# Fitting a nanobody to the toxin RelE

A surface that mixes hydrophobic side chains, backbone polar groups and charges poses a chemical problem: a binder must cover the nonpolar parts while replacing the hydrogen bonds that the polar parts made with water. Our target, the addiction module toxin RelE from Alphaproteobacteria, presents such a surface where strands meet helices. All structures and binding effects described here are computed predictions rather than laboratory measurements.

Target sequence: MDKAPVHTVVATLAFQKRAKALGVSEAELNAIYDLYQSNPGFGKVEPRTGGLRKGRVAKAATGKSGGYRVFSFFADAANPVFLLWMIDKTDDDSLTGEQKNAFKAALAKLKKELRK

Starting nanobody: QVQLQESGGGLVQAGGSLRLSCAASGGTSSIKTVGWFRQAPGKEREFVAASRKLLELLYYADSVRGRFTISRDNAKNTVYLEMNSLKPEDTAVYYCAASLSRKLKLGIPEEYDFWGQGTQVTVSS

A model of the two together, with the target as the first chain:
Amino acid sequence: MDKAPVHTVVATLAFQKRAKALGVSEAELNAIYDLYQSNPGFGKVEPRTGGLRKGRVAKAATGKSGGYRVFSFFADAANPVFLLWMIDKTDDDSLTGEQKNAFKAALAKLKKELRK
Amino acid sequence: QVQLQESGGGLVQAGGSLRLSCAASGGTSSIKTVGWFRQAPGKEREFVAASRKLLELLYYADSVRGRFTISRDNAKNTVYLEMNSLKPEDTAVYYCAASLSRKLKLGIPEEYDFWGQGTQVTVSS
């Protein structure tokens, strides 16, 4: 089966571990990757994070309630989109202030790497 | 002199699992990225997965995403590739590679400075 060209998606270990802890299925994980591969700017920028985006992603299975929130960073089309964190809406809908500060610091390091 | 040694390859039935190890020695503090590549007979070497030290970034080829997991144990200077739900198409010699480059070109073999000798993985149907 032929695929259209897609954008590069890179995850952090934190994202990978979080997806496992939330019980995200292989099918759901692939759907998340497919979404960001075709729409790397998906989501809205969270204030005071240095550019972290929050994207709302539905759970795949009938009978699951709520949805996921995927946190990403996308600087421009010349760079990958980065998947950084994930939450289950039934537990939380947003990051804490401490988490926002930590992501701001992480994004500063990532932006420095991208500017070469 | 960074040196890389793969281990953990073998014969496994389809649907099975294997864990590959890539042990690094010499000058290891300079390694920025460790990647896994594979080469099947008659085919070109292809990217499998990479782990970059900064932010512990992980990148996977589409064909292995969800089935393979790359991880690292910094105390042992070792990177692992955990392979689950193996298919006959995964049969290949698997190579680990290390890059000292600050560039974020994780799937580009020319960006990798050091290569292991490879370990055979064979998945029977």

Numbering is sequential along each chain. Each design is made from, and compared with, the best so far, called the parent.

## Design 1: K105Q

Binder K105, in CDR3, has no lasting contact with the target. K105Q is expected to weaken binding greatly. The variant cannot be placed reliably on RelE, and the parent's contacts do not explain why.

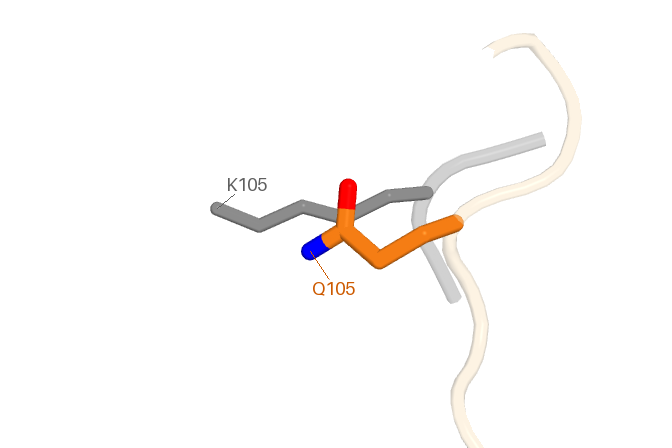
K105Q, with the old side chain gray and the new one orange; target residues, blue in other close-ups, are too distant to appear. The close-ups each come from a single predicted structure, whose polar contacts are dashed; the text counts only contacts that most of the models share.

## Design 2: R52G

Binder R52, in CDR2, forms a salt bridge with target E113. The prediction for R52G is a setback. No dependable binding arrangement emerges. Glycine removes the charge and frees the backbone, and either change could be responsible.

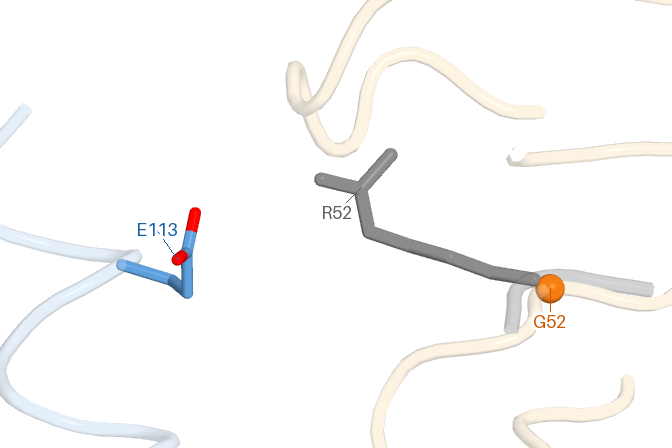
R52G beside target E113.

## Design 3: L58R

Binder L58, in CDR2, makes a backbone hydrogen bond with target A11 and rests against target T12, L13 and Q16. L58R likely gives a far looser binder than the parent, according to the prediction. Its placement is uncertain. A long, charged side chain probably fits poorly where the two backbones meet.

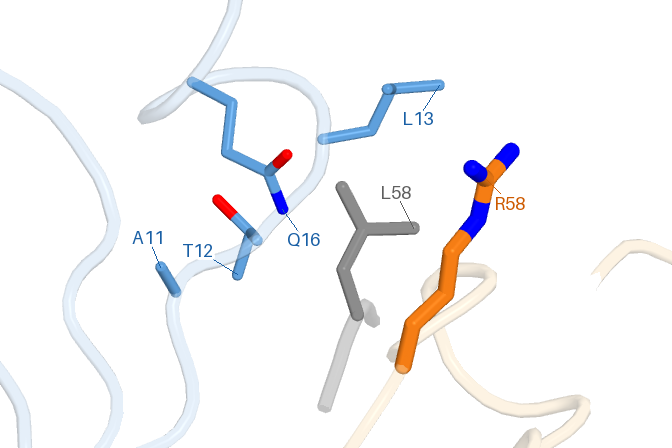
L58R with target A11, T12, L13 and Q16.

## Design 4: L55Y

Binder L55, in CDR2, lies against target A106 and L110. In the model, L55Y appears to impair binding severely. No trustworthy complex results. Tyrosine may be too long here, or its hydroxyl may lack a partner.

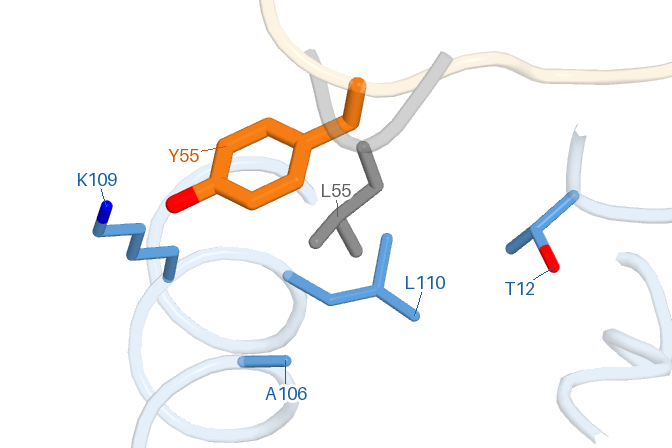
L55Y, overlaid on the parent's pose, with target T12, A106, K109 and L110.

## Design 5: L57H

Binder L57, in CDR2, touches V10 and F82 on the target's strands. Placing histidine here sharply weakens predicted binding. The new contacts cannot be assigned, but a polar ring is plausibly a poor cover for two hydrophobic side chains.

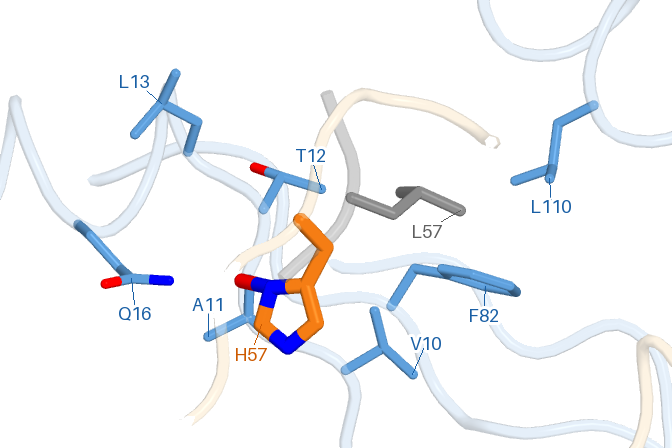
L57H with nearby target residues, including V10 and F82.

## Design 6: L106F

Binder L106, in CDR3, also touches target V10. L106F is expected to improve binding, and this design becomes the parent. F106 keeps the contact, while binder R102 gains a salt bridge with target E113. The larger ring may cover the valine better or settle the loop in a more useful position.

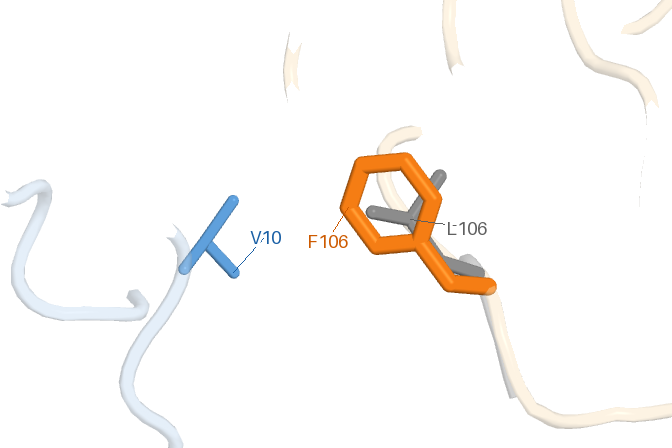
L106F beside target V10.

## Design 7: L57I and R102E

Binder L57 contacts target V10 and F82. Binder R102, in CDR3, pairs with target E113 and lies against the similarly charged target K116. Together, L57I and R102E amount to a large predicted setback.

I57 retains both partners. E102 forms a salt bridge with target K116 but brings negative charge close to target E113. Repulsion or isoleucine's different branching could be at fault, and the pair does not separate them.

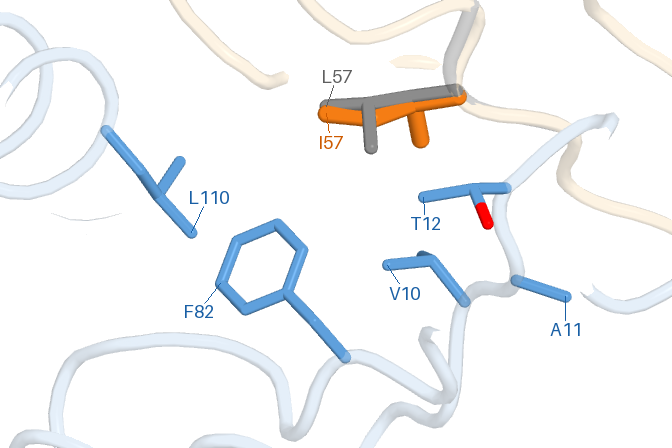
L57I with target V10, A11, T12, F82 and L110.

## Design 8: R102K

This mutation preserves the positive charge of binder R102, which contacts target E113 and K116. R102K likely leaves predicted binding neither tighter nor looser, and the parent stays. K102 still touches target K116 but loses the salt bridge, suggesting that this bridge contributes little on balance.

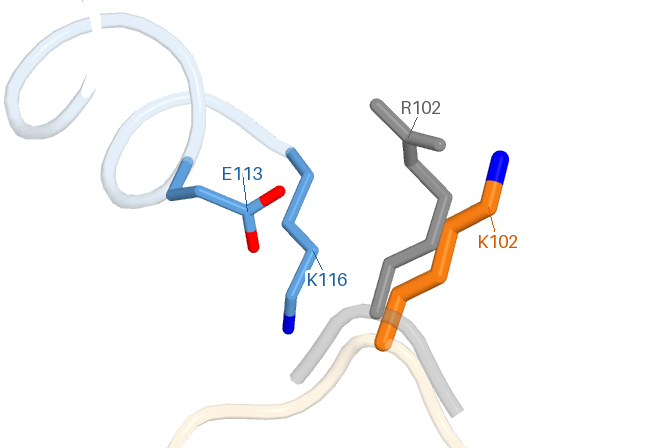
R102K with target E113 and K116.

## Design 9: L104G

In the parent, binder L104 of CDR3 sits against target F82. L104G appears to impair modelled binding greatly. G104 makes no persistent contact. Removing the side chain probably uncovers hydrophobic surface and may also loosen the loop.

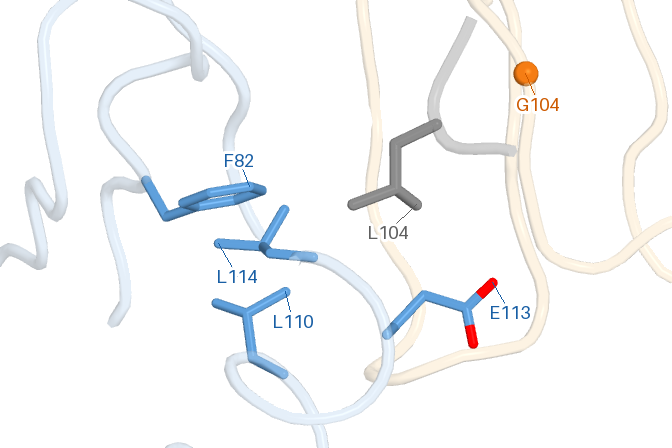
L104G with target F82, L110, E113 and L114.

## Design 10: L57Q

Here an amide replaces the binder leucine that covers target V10 and F82. L57Q strongly weakens computed binding, and the variant has no well-defined placement. As with histidine, the likely cost is a polar group against a nonpolar patch.

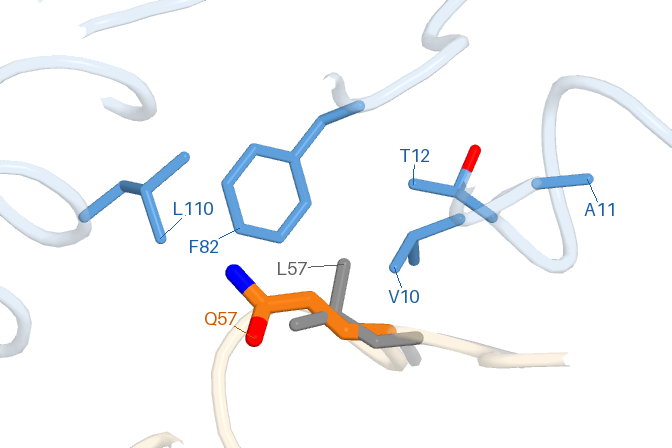
L57Q with target V10, A11, T12, F82 and L110.

## Design 11: L55V

Valine shortens the binder side chain that meets target A106 and L110. L55V is expected to weaken binding. V55 touches target E113 instead. Elsewhere, binder R67 meets target E26, and the charge of binder R102 no longer lies near that of target K116. Valine may be too short to reach leucine's hydrophobic partners.

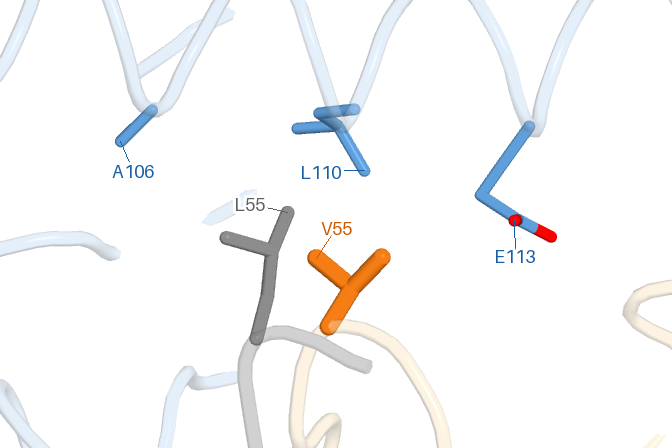
L55V with target A106, L110 and E113.

## Design 12: Y59W

Binder Y59, in CDR2, lies along target T8, V9 and V10. The computed result for Y59W is a setback. W59 still touches target T8 and V10, but trades packing against V9 for a hydrogen bond to its backbone. The new bond perhaps fails to repay a poorer fit of the larger ring.

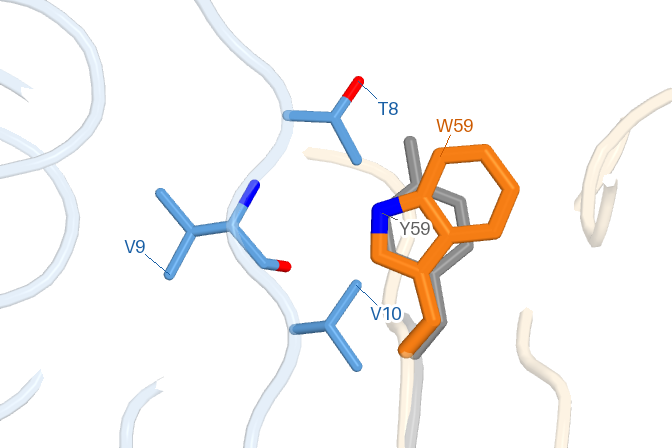
Y59W with target T8, V9 and V10.

## Design 13: E56P

Binder E56, in CDR2, rests on target L13, and their backbones share a hydrogen bond. E56P is predicted to make a far looser binder than the parent. No reliable complex is found. Proline lacks an amide hydrogen and restricts the chain's shape, so it probably disrupts the backbone pairing.

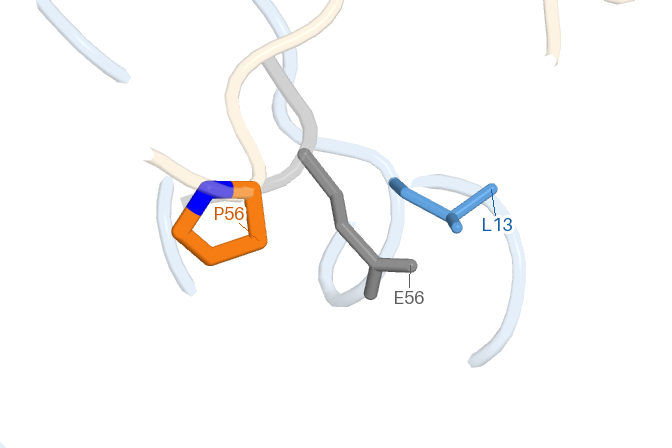
E56P beside target L13.

## Design 14: L54E

Binder L54, in CDR2, leans on E113 of a target helix. L54E appears to improve predicted binding and is carried forward with L106F.

E54 forms a salt bridge with target K109. Binder L55 exchanges target A106 for K109, while binder R102 loses its bridge to target E113 and its packing against K116. Glutamate plausibly suits this charged stretch of helix better than leucine does.

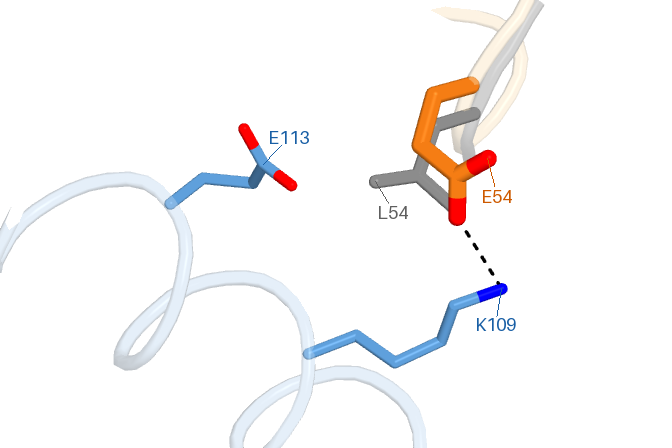
L54E with target K109 and E113.

## Design 15: L55F and P109R

Binder L55 now touches target K109 and L110, whereas binder P109, in CDR3, has no stable target contact. Together, L55F and P109R strengthen predicted binding, and both are kept.

F55 retains both partners and adds target E113, while binder R109 makes no lasting contact. Binder R102 regains target K116, and binder L104 reaches target P80. Broader coverage by the ring is a reasonable explanation, but neither mutation is tested alone. The contrast with L55Y might reflect tyrosine's hydroxyl, although the surrounding sequence also differs.

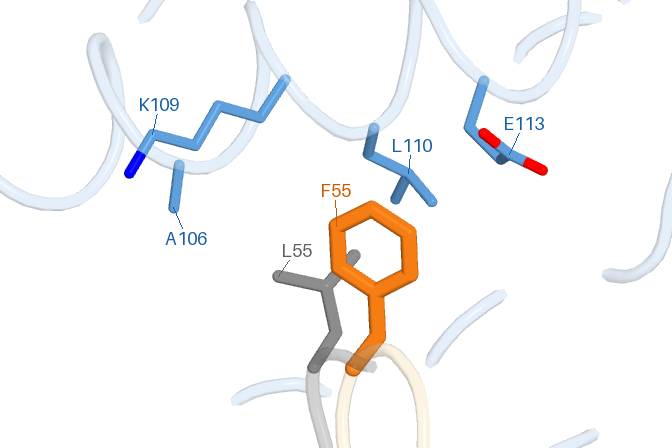
L55F with target A106, K109, L110 and E113.

## The resulting nanobody

Design 15 is the best overall. It carries L54E, L55F, L106F and P109R, has a confidently modelled interface, and is predicted to bind far better than the starting nanobody.

Final sequence: QVQLQESGGGLVQAGGSLRLSCAASGGTSSIKTVGWFRQAPGKEREFVAASRKEFELLYYADSVRGRFTISRDNAKNTVYLEMNSLKPEDTAVYYCAASLSRKLKFGIREEYDFWGQGTQVTVSS

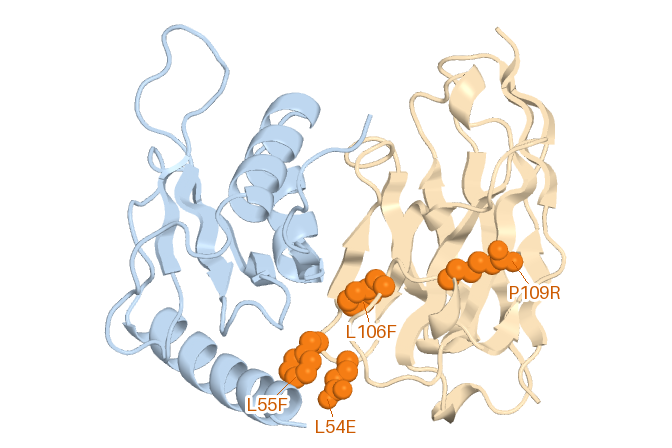
The final complex, with the target pale blue, the binder pale orange and the mutated side chains as orange spheres.

## What RelE asks of a binder

The predictions favor a CDR2 whose positions 56 and 58 hydrogen-bond, backbone to backbone, with target L13 and A11. Around this pairing they favor nonpolar packing: binder L57 and L104 on target F82, binder L58 on target L13, and binder Y59 and F106 on target V10.

Along the target helix bearing K109, L110 and E113, they favor leucine at binder position 55, or phenylalanine in company with P109R. Glutamate is preferred to leucine at 54, although its salt bridge is absent from the final model, where it lies near target E113. Arginine and lysine serve about equally at 102. Binder framework residues Y60, D62 and R65 supply polar contacts to target Q16, Q37, N30 and D34, but their importance is untested.

The predictions disfavor polar side chains at binder position 57, arginine at 58, proline at 56, glycine at 52 or 104, valine or tyrosine at 55, and tryptophan at 59. They also favor binder K105 over glutamine, a reminder that a residue with no steady contact is not necessarily free to change.